# A Nanobody Against a Restriction Endonuclease Domain-Containing Protein from Alphaproteobacteria

Target, a restriction endonuclease domain-containing protein from Alphaproteobacteria: MSDPVLIVEILSPSNAAETWANVWAYTTIPSVREIVVLRTVSIGAELLRRRADGSWPRTPEAIEAGNLVLESIGFQAPLAALYRTTRLAGRSGAAGG

Starting nanobody, the first baseline, numbered sequentially along the chain: QVQLVESGGGLVQAGGSLRLSCTASGRTSSLSIMAWFRQAPGKERDRVSAIILLLGITWYHDSVKGRFTISRDNAKNTVYLQMNSLKPEDTAVYYCAARVGILTIGSDEYDYWGQGTQVTVSS

Folding the sequences together gives this model.
Amino acid sequence: MSDPVLIVEILSPSNAAETWANVWAYTTIPSVREIVVLRTVSIGAELLRRRADGSWPRTPEAIEAGNLVLESIGFQAPLAALYRTTRLAGRSGAAGG
Amino acid sequence: QVQLVESGGGLVQAGGSLRLSCTASGRTSSLSIMAWFRQAPGKERDRVSAIILLLGITWYHDSVKGRFTISRDNAKNTVYLQMNSLKPEDTAVYYCAARVGILTIGSDEYDYWGQGTQVTVSS
């Protein structure tokens, strides 16, 4: 059966607690190598990357500018490019949240 | 309630290029991920590439990295697979697939499948 290696979540202001609960539940899935949570009120991502020993960091890495690198799937692009079709396009990580 | 129609397959010499298209129709607003699979005779269907439609996040099987490019045109509900530097081992029926739900890469579970388009690469 197929098993995910990357999971992406979209952080909703109205569902933030549920979103983070889901993220921490995803860390229990053996196949998952990376989880990224994308903000909607500003350009920004929270990245969790599984360590070689199988453990997870206690806090995500915040990425607010530059490239998003998703090692599990070999993807790299400017973080802002993921927001091209949103109202945040042209606001390079400077929005007050 | 989603229909997927592939096009763009054909016969091409090794080293050549083809561009496949997959157009989605019906209740497409809930689609989260589209992907290309391929199946050669007598073999299992293999995942080739995938794209998260809203975000443009892409994945490629190692055997096609650097040669194939997946892209999207959201206005047309279409994804493309640009296939360059084609090899005889790329010969297969190529299928478009689409999924609703959570945004994952690595899963082979897809809700909708196209009819397939033949790609034949001659040596």

Every structure and every binding effect described here is computed; none of these proteins was made or tested.

## The CDR3 loop

The first variant carries two neighboring mutations in CDR3, S107P and D108N. In the baseline, S107 hydrogen-bonds to target S2, while D108 only grazes the same residue. The variant is strongly disfavored by the calculation, so the baseline stands. Neither new residue can be placed reliably on the target. One likely factor is that proline has no polar side chain with which to replace the serine's hydrogen bond, though D108N may contribute too.

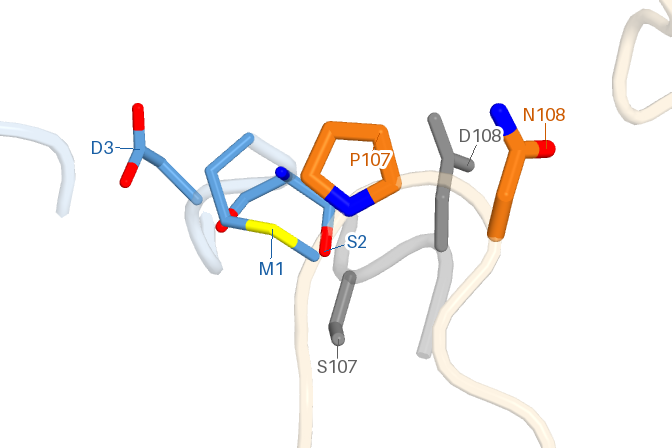
S107P and D108N, laid onto the earlier design's pose, with the old side chains in gray, the new ones in orange and target residues M1, S2 and D3 in blue. Here and below, any dashes link polar atoms that lie close in one sampled model; the text counts only contacts that most of the models share.

Next come T104G and I105A. T104 packs against target P4 and I7. I105 packs against L6 and I73, and its backbone hydrogen-bonds with V5 and L6. This variant comes out far behind in the prediction, and the baseline is kept. The model gives no trustworthy placement for either residue. Both mutations shrink a side chain, which probably leaves less surface to bury against the target.

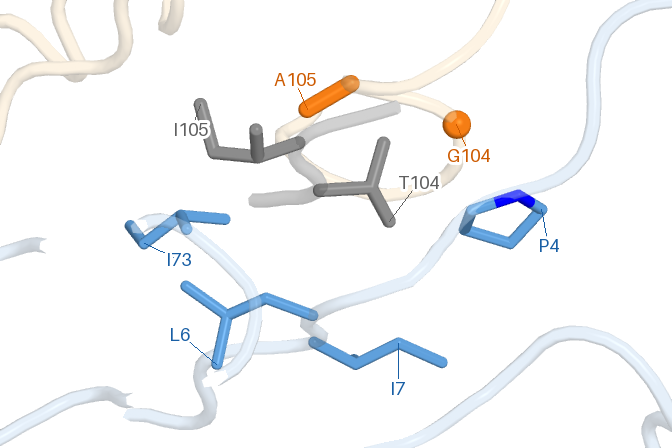
T104G and I105A, laid onto the earlier design's pose, near target residues P4, L6, I7 and I73.

## Where CDR2 meets CDR3

L54F in CDR2 is paired with L103G in CDR3. L54 makes only slight contact with target L82, whereas L103 packs on V8 and I10 and shares a backbone hydrogen bond with V8. The pair is a much poorer predicted binder and is not carried forward. Its interface cannot be modeled with confidence. Glycine has no side chain to fill the place of L103, a plausible cause, but the effect of L54F is not separated from it.

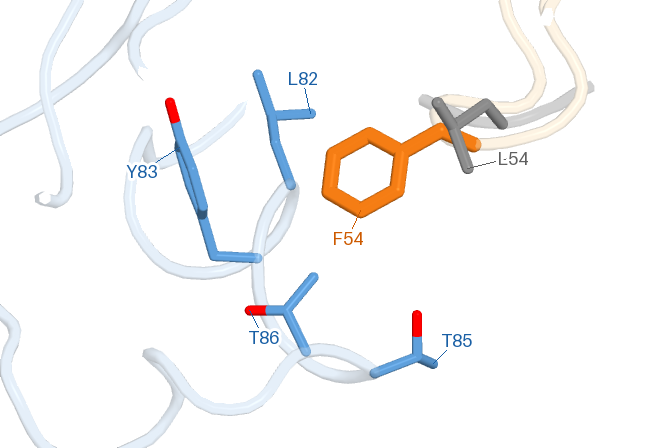
L54F beside target residues L82, Y83, T85 and T86.

The same two positions change again, now as L54G and L103M, from the same baseline contacts: a light touch on L82 by L54, and packing on V8 and I10 by L103. Again the variant ranks far lower, and the baseline holds. No dependable contacts can be read from its model. Methionine keeps a hydrophobic side chain at 103 while glycine removes one at 54, so suspicion leans toward L54G, without proof.

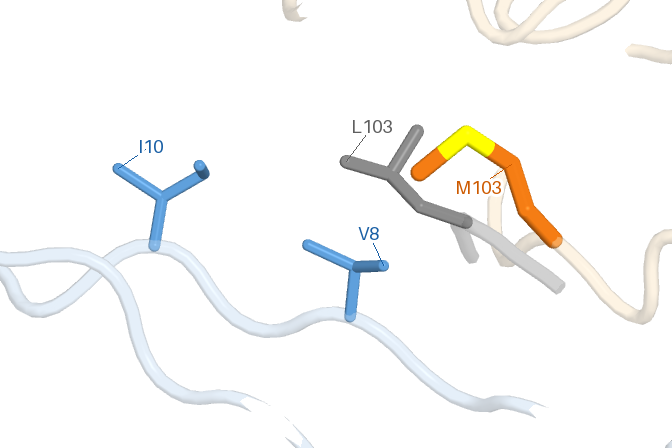
L103M, laid onto the earlier design's pose, near target residues V8 and I10.

L55V and G106T follow. L55, in CDR2, packs on target I10 and L38; G106, in CDR3, lies lightly against S2, D3, P4 and V5. The calculation disfavors this variant heavily, leaving the baseline unchanged. Its pose is uncertain at both sites. Valine is smaller than leucine and threonine is bulkier than glycine, so either mutation could disturb the fit.

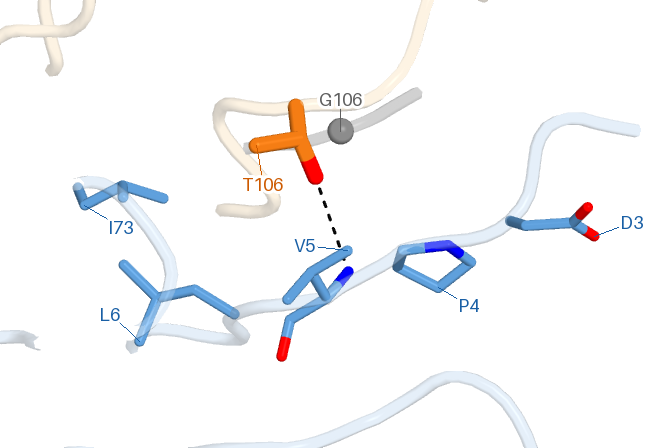
G106T near target residues D3, P4, V5, L6 and I73.

In the next variant, I57R is combined with L103Q. I57 packs on target L70, F75 and L82, and L103 on V8 and I10, with its backbone hydrogen bond to V8. The two mutations together are expected to hurt binding badly, and they are dropped. The model offers no clear pose. Both put polar side chains where hydrophobic ones had packed, and the arginine also brings a charge, a likely mismatch with these surroundings.

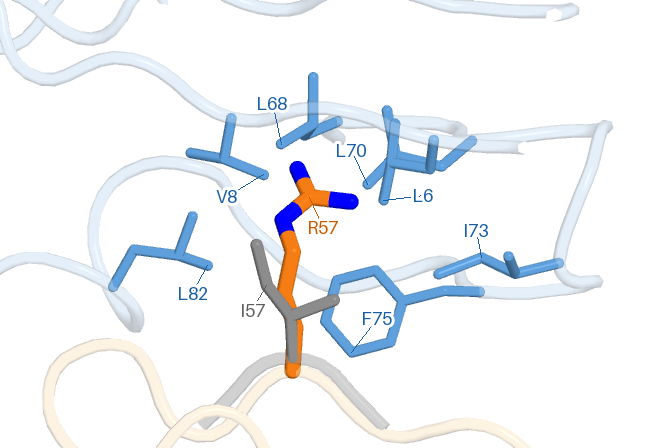
I57R, laid onto the earlier design's pose, near target residues L6, V8, L68, L70, I73, F75 and L82.

L55F is then tried with E109D. L55 packs on I10 and L38 of the target, and E109, in CDR3, packs on M1. This variant is a better predicted binder and becomes the new baseline. F55 keeps both of its predecessor's contacts and adds L82 and Y83. D109 has no lasting contact, while the unchanged binder residue I102 now packs on target I7 and Y26. The larger aromatic side chain at 55 probably buries more hydrophobic surface, but the pair does not show how much E109D matters.

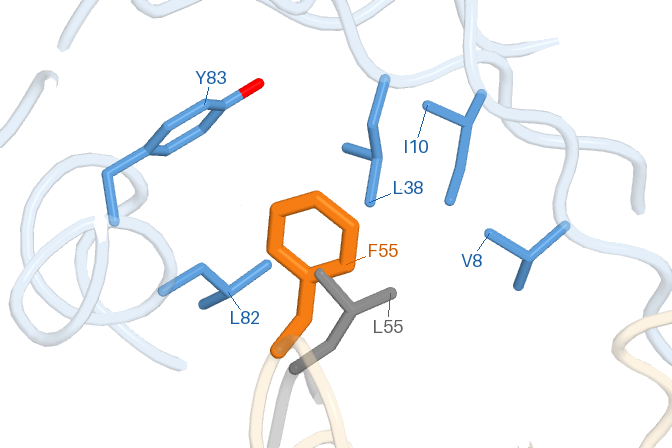
L55F near target residues V8, I10, L38, L82 and Y83.

## Loop turns and edges

From this baseline, L54I is joined to G106P. L54 now brushes target I10, L82 and T85, and G106 still lies lightly against S2, D3, P4 and V5. The variant falls far behind, and the baseline with F55 and D109 remains. Neither site is placed with any certainty. Proline is more rigid than glycine and may not suit this loop, though L54I could share the blame.

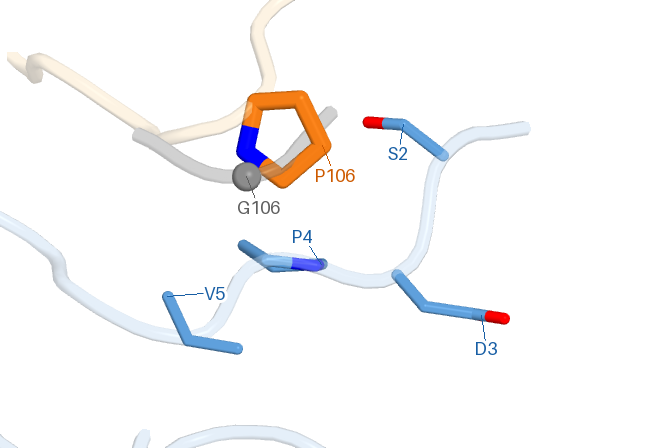
G106P near target residues S2, D3, P4 and V5.

I105L and S107P alter CDR3 alone. I105 packs on target L6 and I73 and makes backbone hydrogen bonds with V5 and L6; S107 now has only light contact with S2, D3 and P4. The prediction turns sharply against the pair, so neither mutation is kept. Its contacts cannot be assigned. Leucine is as hydrophobic as isoleucine but differently shaped, so if I105L matters, shape is a possible reason.

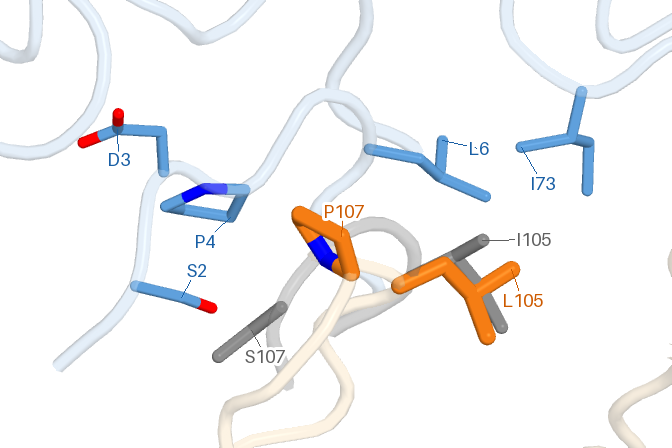
I105L and S107P near target residues S2, D3, P4, L6 and I73.

W59L, near the end of CDR2, is tested with D108L in CDR3. W59 packs on target I73, and D108 barely reaches S2. Together they give a far poorer predicted binder, and the baseline is retained. The modeled pose is not reliable. Leucine is smaller than tryptophan and not aromatic, so it probably covers I73 less well; D108L also trades a charge for a hydrophobic side chain.

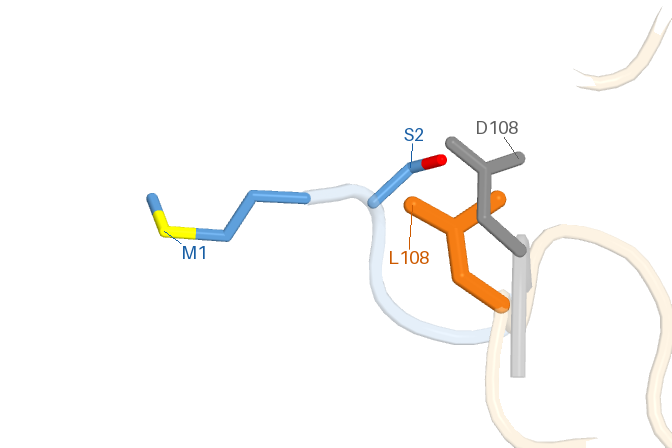
D108L near target residues M1 and S2.

## The CDR2 strand and its partners

I57V is paired with S107N. I57 packs on target L70, F75 and L82, while S107 makes glancing contact with S2, D3 and P4. The calculation places this variant well below the baseline, which does not change. No firm pose emerges. Valine is still hydrophobic but smaller than isoleucine, which may loosen the packing; asparagine is bulkier than serine, so the cause stays open.

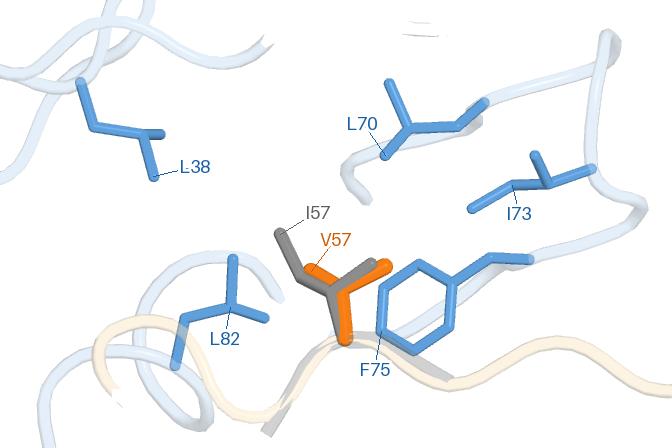
I57V, laid onto the earlier design's pose, near target residues L38, L70, I73, F75 and L82.

G56R and W59P both lie in CDR2. G56 lightly touches target F75, and W59 packs on I73. This pair is expected to hurt a great deal and is set aside. Neither replacement has a dependable position in the model. Losing the tryptophan's broad aromatic surface is one probable cost, alongside the bulk and charge that arginine brings.

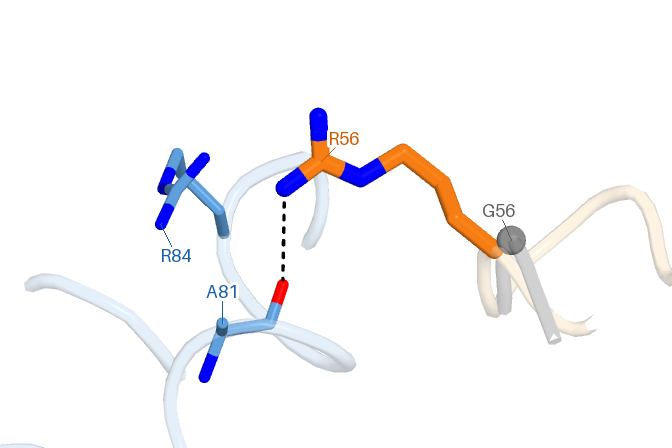
G56R near target residues A81 and R84.

T58R now accompanies L103M. T58 has slight contact with target I73 and F75; L103 packs on V8 and I10 and keeps its backbone hydrogen bond with V8. The variant comes out far ahead in the prediction and is the new baseline. R58 touches the same two residues as lightly as before. M103 keeps all the leucine's contacts and also packs on E9, perhaps because its side chain is longer, but the pair does not isolate its effect.

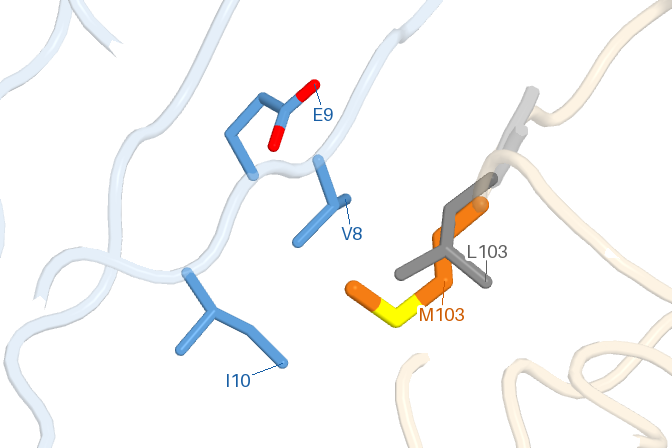
L103M near target residues V8, E9 and I10.

## Position 54 and beyond

L54W and D108E are introduced next. In the current baseline, L54 packs on target I10 and T86, and its backbone hydrogen-bonds to T86. D108 lightly touches M1 and S2. The calculation strongly disfavors the variant, and the baseline carries on. W54 still packs on I10 and T86 but without the backbone hydrogen bond, while E108 has the same light contacts as D108. Tryptophan's bulk may be what displaces the backbone, though so small a change hardly explains so large a drop.

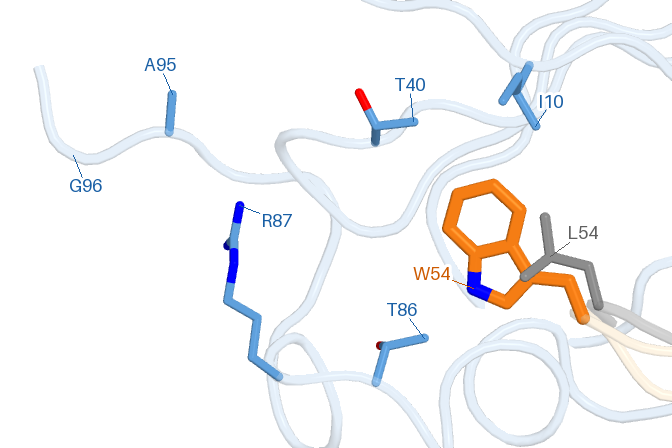
L54W near target residues I10, T40, T86, R87, A95 and G96.

L54I returns, this time with I57E. L54 packs on I10 and T86 and hydrogen-bonds to T86 through its backbone; I57 packs on L70, F75 and L82. The variant ranks far below the baseline, which is retained. Its pose cannot be trusted. Glutamate would set a negative charge against a largely hydrophobic patch, a likely penalty, though L54I is not cleared.

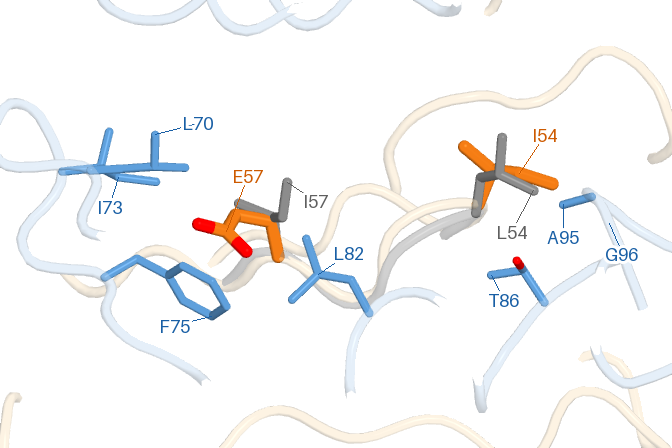
L54I and I57E, laid onto the earlier design's pose, near target residues L70, I73, F75, L82, T86, A95 and G96.

The last variant combines I33T in CDR1 with R58T, which restores the starting residue at 58. I33 has no lasting contact with the target, and R58 only skims I73 and F75. The pair is favored by the calculation and becomes the baseline. T33 still makes no steady contact, and T58 touches the same residues as lightly as R58 did. The contacts do not explain the gain.

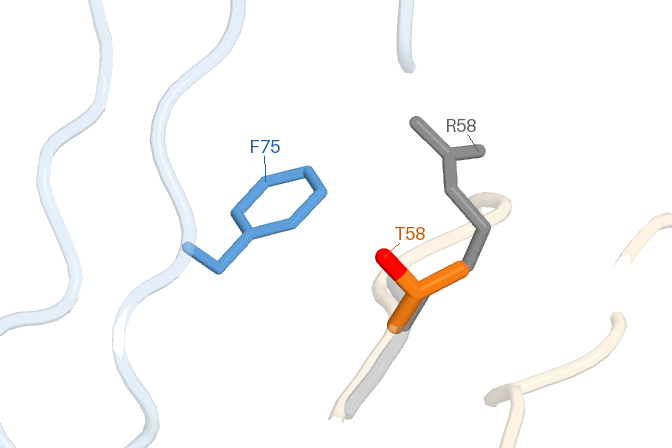
R58T near target residue F75.

This last variant is the best design overall, and it is predicted to be far better than the starting nanobody. It differs from the start by I33T, L55F, L103M and E109D.

Final nanobody: QVQLVESGGGLVQAGGSLRLSCTASGRTSSLSTMAWFRQAPGKERDRVSAIILLFGITWYHDSVKGRFTISRDNAKNTVYLQMNSLKPEDTAVYYCAARVGIMTIGSDDYDYWGQGTQVTVSS

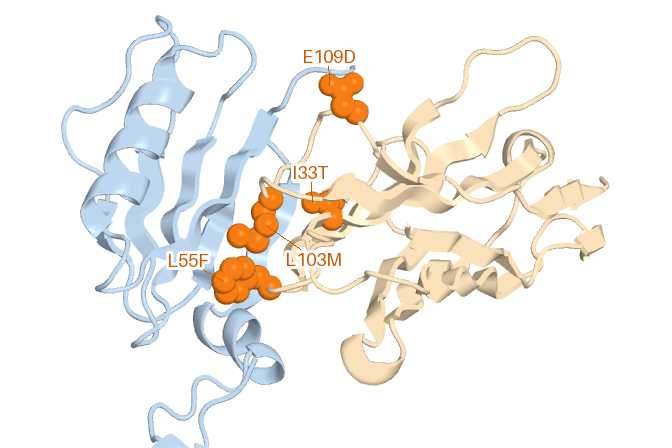
The whole final complex, with the target in pale blue, the binder in pale orange and the side chains that differ from the start as orange spheres.

## What this target wants from a binder

The predictions favor a hydrophobic CDR2 surface. Position 55 does well with phenylalanine, which in the final model packs on target V8, I10, L38 and L82. Position 57 is best left as isoleucine against L70, F75 and L82: arginine, glutamate and even valine all appear in failed pairs. W59 should stay to cover I73, and L54 should stay too, since glycine, isoleucine, phenylalanine and tryptophan all sit in variants that fared far worse.

In CDR3, position 103 needs a hydrophobic side chain of some length. Methionine is in the final design, packing on V8, E9 and I10, although it also appeared in a failed pair with L54G. I105 joins packing on L6 and I73 to backbone hydrogen bonds with V5 and L6, and neither alanine nor leucine came through in its place. T104, G106, S107 and D108 are also safest unchanged, with proline at 106 or 107 a particular risk.

These cautions keep some doubt, because every mutation was tested as part of a pair. Position 58 tolerates threonine or arginine, and the benefits of I33T and E109D remain unproven on their own.